Mutating a minibinder against a Natrialbaceae PD(D/E)XK endonuclease domain

The target is a PD(D/E)XK endonuclease domain-containing protein from Natrialbaceae, possibly just one domain of it.

Target sequence: MSDRTTWYESLNEPQKRGQATEAIIRSAFVLRDVPVLVPAYDNEPYDLVVEIAGKFLRIQCKTAYQKSEGTVAFETVSTRRRGDGYDRTGYDGRAEYFAVYDPINDNRYLGPVSEAATGKMEIRFRDSANGQHAGINWAKEYLFDKRLAALRP

Starting minibinder, 67 residues: DEERLERILQRIFLINFALKNPAKLSSEEADEDRRFLEETIRTVPGAIVLRHARQLLAVLREVRRRQ

The site is mostly helical and centres on target residues Gln19 to Leu31, with Arg4, Trp7, Asp33 and Arg108 nearby. All structures and outcomes here are computed predictions, and none is measured in an assay.

Each step mutates the template, meaning the best design so far, and every mutation lies in the binder's first helix. The starting design cannot be placed on the target with confidence, so its contacts are unknown.

Would you expect L5Y, at a leucine with no known partner, to loosen the binder's hold? No, the predicted hold is about the same. The tyrosine variant also lacks a reliable placement, and the template stays.

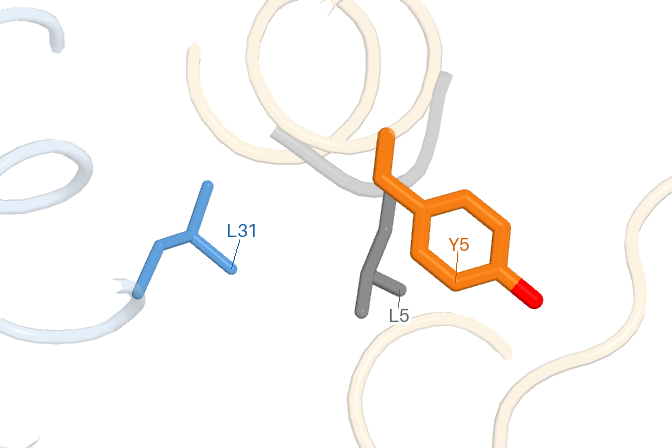
L5Y near target Leu31, with the old side chain in gray, the new one in orange and target residues in blue. These views use one predicted model apiece and draw its polar contacts as dashes; the discussion ignores those that don't recur across predictions.

Would Q10N, which shortens a glutamine whose contacts are likewise unknown, outcompete the template? Plausibly not; they look evenly matched in the prediction. The smaller amide leaves the binder's position just as uncertain.

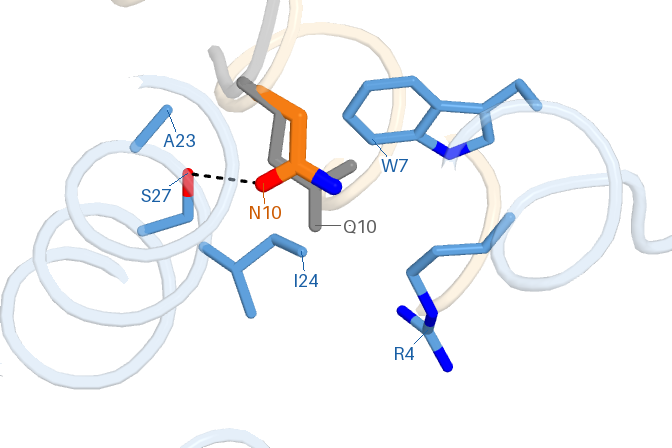
Q10N with target Arg4, Trp7, Ala23, Ile24 and Ser27.

Is F13E, which trades an aromatic ring for an acid, positive, negative or null for predicted affinity? Negative, most likely. Losing nonpolar surface may be the cost, but there are no dependable contacts to confirm it.

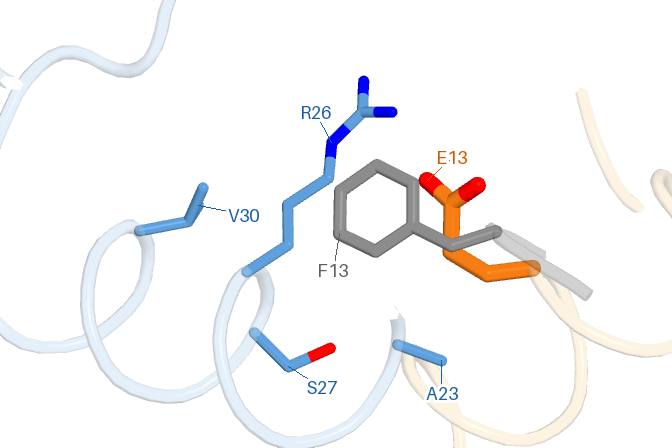
F13E with target Ala23, Arg26, Ser27 and Val30.

Is N16E, which replaces a neutral amide with a longer acid, an upgrade or a downgrade for binding? A predicted upgrade, and it becomes the template. The binder now sits in a definite position, with its Glu16 forming a salt bridge to target Arg26. Pairing these opposite charges probably helps anchor the helix.

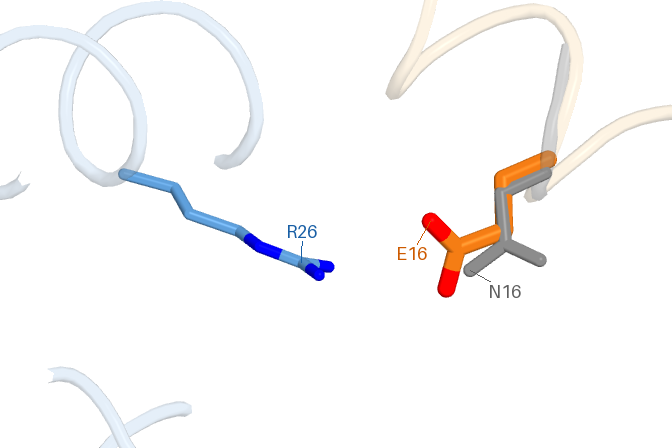
N16E beside target Arg26.

Binder Glu6 forms salt bridges with target Arg4 and Arg108 and touches Leu31, while binder Phe17 rests on target Gln19 and Glu22. Would you expect E6G with F17V to loosen the hold? Yes, the predicted hold loosens, and the placement becomes uncertain again. Glycine removes a charge and favors helices poorly, while valine has less reach than phenylalanine, so either could be responsible.

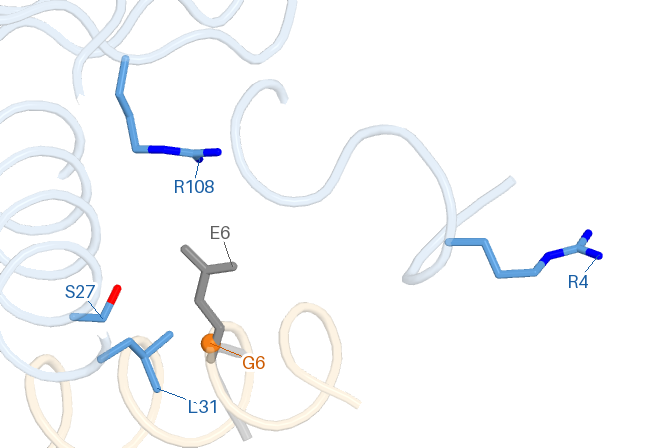
E6G with target Arg4, Ser27, Leu31 and Arg108.

Would E16K with F17Y, changing the binder's partners for target Arg26 and for Gln19 and Glu22, outcompete the template? No, it is predicted to lose. Binder Tyr17 keeps the ring's contacts and adds target Ala23. Elsewhere, binder Leu9 gains target Val30 and binder Leu5 leaves target Leu31. The new lysine puts a positive charge near target Arg26, making repulsion the likely cause, though the mutations are not tested separately.

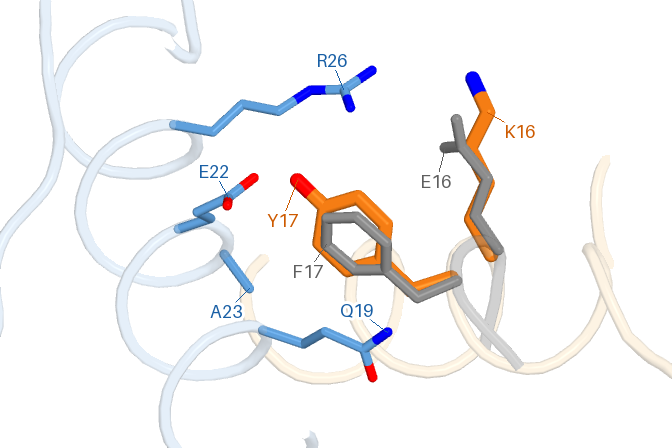
F17Y and E16K with target Gln19, Glu22, Ala23 and Arg26.

Binder Leu14 lies against target Trp7, Gln19, Ala20 and Ala23. Is L14F positive, negative or null for predicted affinity? Null, most likely, so leucine stays. The ring gives up target Ala23 and reaches target Leu11 and Lys16, while binder Gln10 gains a backbone hydrogen bond to target Ser27. Gains and losses may roughly cancel.

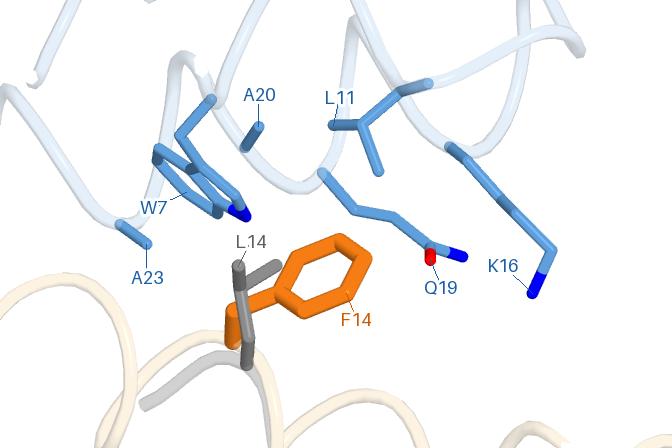
L14F with target Trp7, Leu11, Lys16, Gln19, Ala20 and Ala23.

Is E16Y, at the glutamate paired with target Arg26, an upgrade or a downgrade? A predicted downgrade, with no reliable placement. Asparagine, lysine and tyrosine variants all trail glutamate here, which suggests that the negative charge matters.

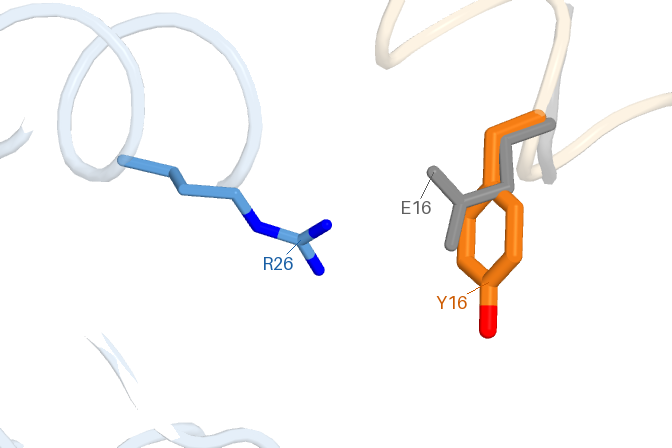
E16Y beside target Arg26.

Binder Gln10 touches target Ile24. Would you expect Q10T to loosen the hold? No, the predicted hold tightens, and this becomes the template. Threonine sits against target Ala23 and Ile24 and makes both backbone and side-chain hydrogen bonds to Ser27. A compact, branched residue seems to fit well, even though binder Arg7 parts from target Asp3 and binder Glu29 loses its salt bridge to target Lys16.

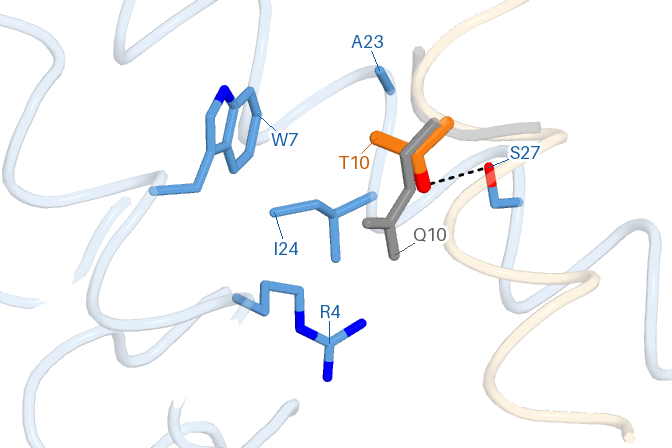
Q10T with target Arg4, Trp7, Ala23, Ile24 and Ser27.

Binder Leu9 covers target Ser27, Val30 and Leu31. Would L9S outcompete the template? Plausibly not; they are modelled as evenly matched, and leucine stays. Serine hydrogen bonds to target Ser27, binder Glu6 pairs with target Arg32, and binder Phe17 reaches target Ala23 and Arg26. These additions may offset the lost nonpolar packing.

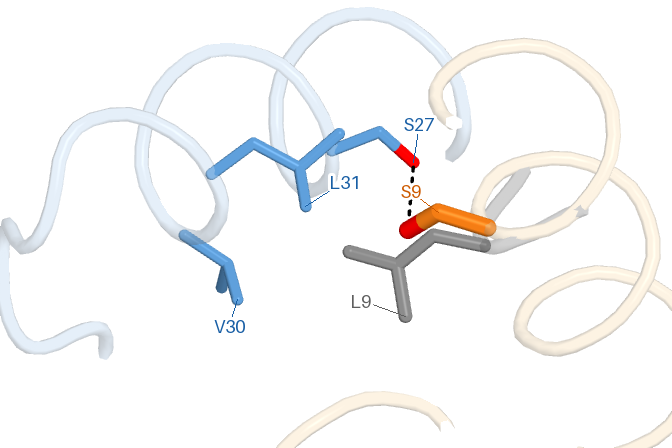
L9S with target Ser27, Val30 and Leu31.

Binder Glu6 now touches target Leu31 and pairs with Arg108, and binder Phe17 still meets target Gln19 and Glu22. Is E6A with F17P positive, negative or null for predicted affinity? Strongly negative, most likely. Alanine only grazes target Arg4, Ser27 and Leu31, and proline makes no lasting contact. The lost salt bridge, the lost ring and proline's strain on the helix could all contribute.

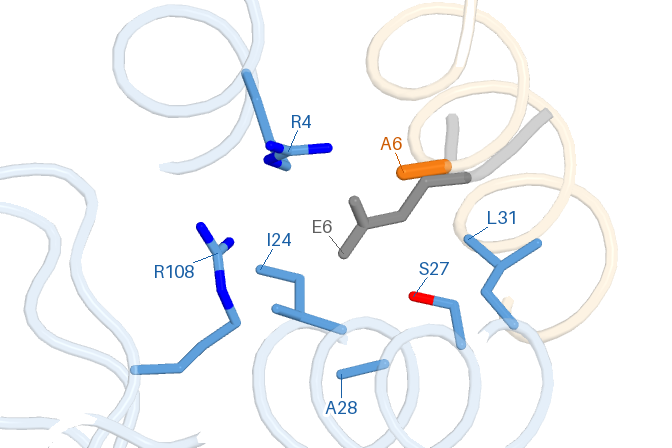
E6A with target Arg4, Ile24, Ser27, Ala28, Leu31 and Arg108.

Binder Glu2 only brushes target Leu31. Is E2L an upgrade or a downgrade? A predicted upgrade, and it is carried forward. The new leucine settles against target Leu31, and binder Glu6 gains a salt bridge to target Arg32. A nonpolar side chain probably covers the target's leucine better than an acid can.

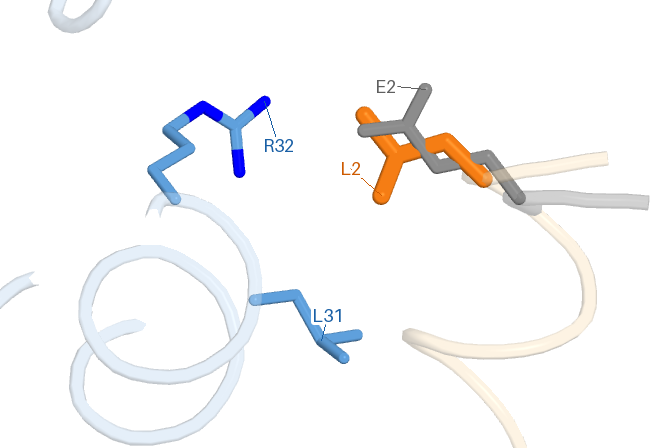
E2L with target Leu31 and Arg32.

Would you expect L14P, at the leucine facing target Trp7, Gln19, Ala20 and Ala23, to loosen the hold? Yes, the predicted hold loosens greatly, and the binder can no longer be placed reliably. Proline lacks the backbone amide hydrogen that a helix uses for bonding, so it probably distorts the binding face.

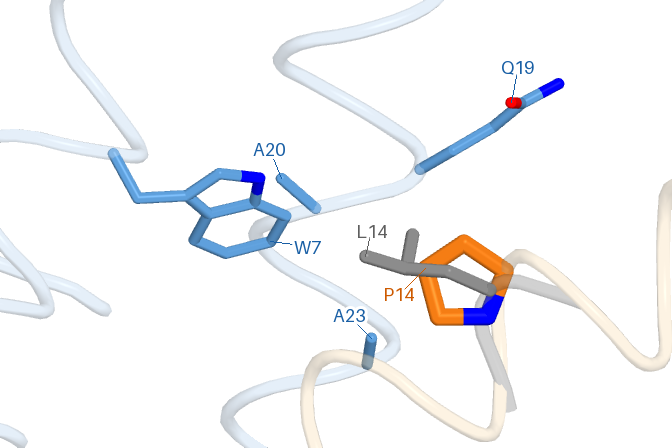
L14P with target Trp7, Gln19, Ala20 and Ala23.

Would L14M, at the same leucine on the same patch, outcompete the template? Plausibly not; the prediction puts them about level, and the template stays. Methionine keeps the leucine's partners, while binder Glu6 pairs with target Arg4 and binder Thr10 touches target Trp7. This patch seems to accept several sizeable nonpolar side chains.

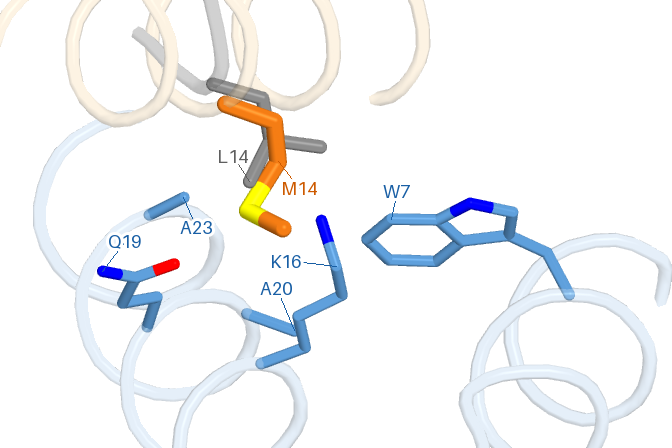
L14M with target Trp7, Lys16, Gln19, Ala20 and Ala23.

Binder Phe13 lies across target Ala23, Arg26 and Ser27. Is F13A positive, negative or null for predicted affinity? Strongly negative, most likely. Alanine reaches only target Ala23, and binder Leu9 loses target Ser27 and Val30. Removing the ring probably leaves a central gap and unsettles the neighboring helical turn.

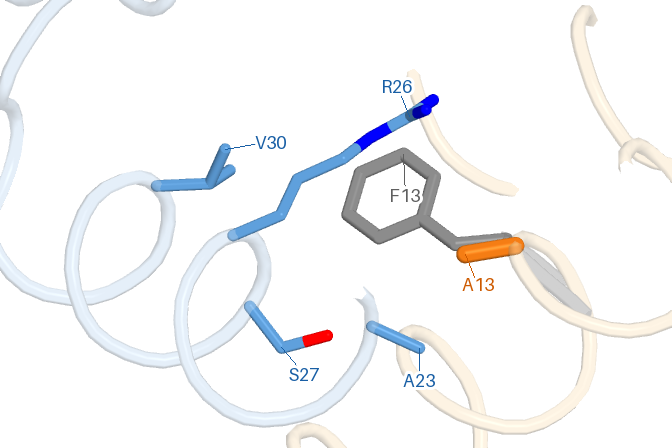
F13A with target Ala23, Arg26, Ser27 and Val30.

Is F13S, which puts a small polar residue in place of that same ring, an upgrade or a downgrade? A large predicted downgrade. Serine also touches only target Ala23. Binder Phe17 spreads onto target Ala23 and Arg26, while binder Glu6 loses target Arg32. With glutamate, alanine and serine all falling short, this position appears to need nonpolar bulk.

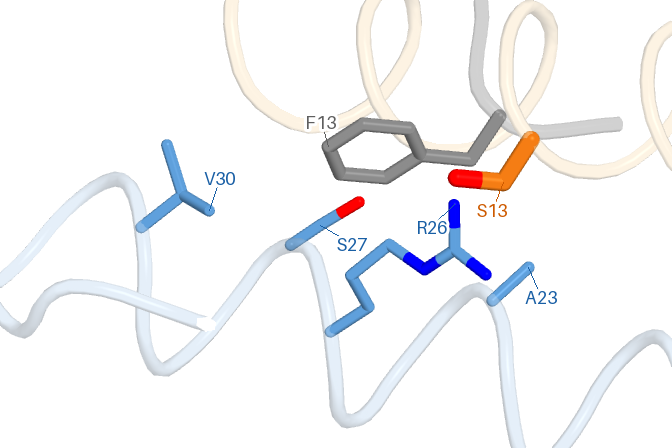
F13S with target Ala23, Arg26, Ser27 and Val30.

Binder Leu2 rests on target Leu31, and binder Leu9 on target Ser27, Val30 and Leu31. Would you expect L2V with L9D to loosen the hold? Yes, the predicted hold is far looser, with no trustworthy placement. Since serine is tolerated at binder position 9, a charge against a nonpolar patch is a likelier problem than losing that leucine. The shorter valine may also contribute.

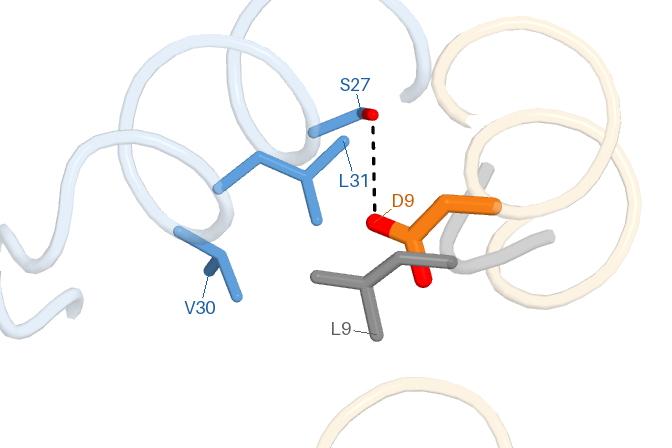
L9D with target Ser27, Val30 and Leu31.

Binder Leu5 touches target Leu31, while binder Thr10 meets target Ala23 and Ile24 and hydrogen bonds to Ser27. Would L5A with T10V outcompete the template? Yes, it is predicted to, and both are kept. Valine retains the packing and the backbone hydrogen bond but loses the side-chain one, and alanine only skims target Leu31. Binder Glu6 swaps target Arg32 for Arg4. Valine offers threonine's shape without the hydroxyl, which may suit its nonpolar neighbors, but neither mutation can be credited alone.

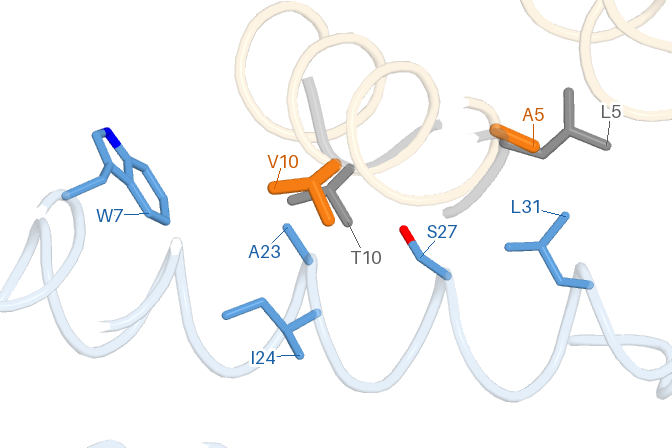
T10V and L5A with target Trp7, Ala23, Ile24, Ser27 and Leu31.

The best design overall carries E2L, L5A, Q10V and N16E. It ranks far above the start in predicted binding, and its interface is modelled with confidence.

Final sequence: DLERAERILVRIFLIEFALKNPAKLSSEEADEDRRFLEETIRTVPGAIVLRHARQLLAVLREVRRRQ

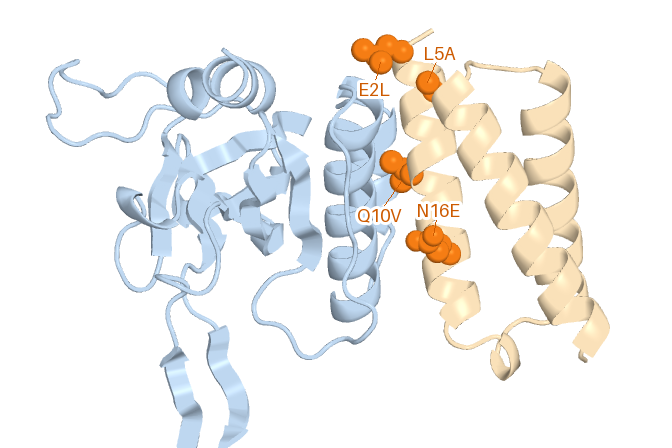
The whole final complex, with the target in pale blue, the binder in pale orange and side chains that differ from the start as orange spheres.

What does this target want from a binder? The predictions favor an unbroken helix with a nonpolar face flanked by acids. At its centre, binder Phe13 lays a large ring over target Ala23, Arg26, Ser27 and Val30. Binder position 10 favors a small branched residue, valine or threonine, against target Ala23 and Ile24, and binder position 14 takes leucine, methionine or phenylalanine beside target Trp7. Binder Leu2 and Leu9 cover target Leu31, although serine can stand in for the latter. Binder Phe17 lies on target Gln19 and Glu22.

Among the acids, binder Glu16 opposite target Arg26 has the clearest support. Binder Glu6 pairs with target Arg4 and Arg108, but its contribution is never separated from that of binder Phe17. The predictions disfavor proline within the binding helix, small or acidic residues at binder position 13, giving up the negative charge at position 16 and, less certainly, an acid at position 9.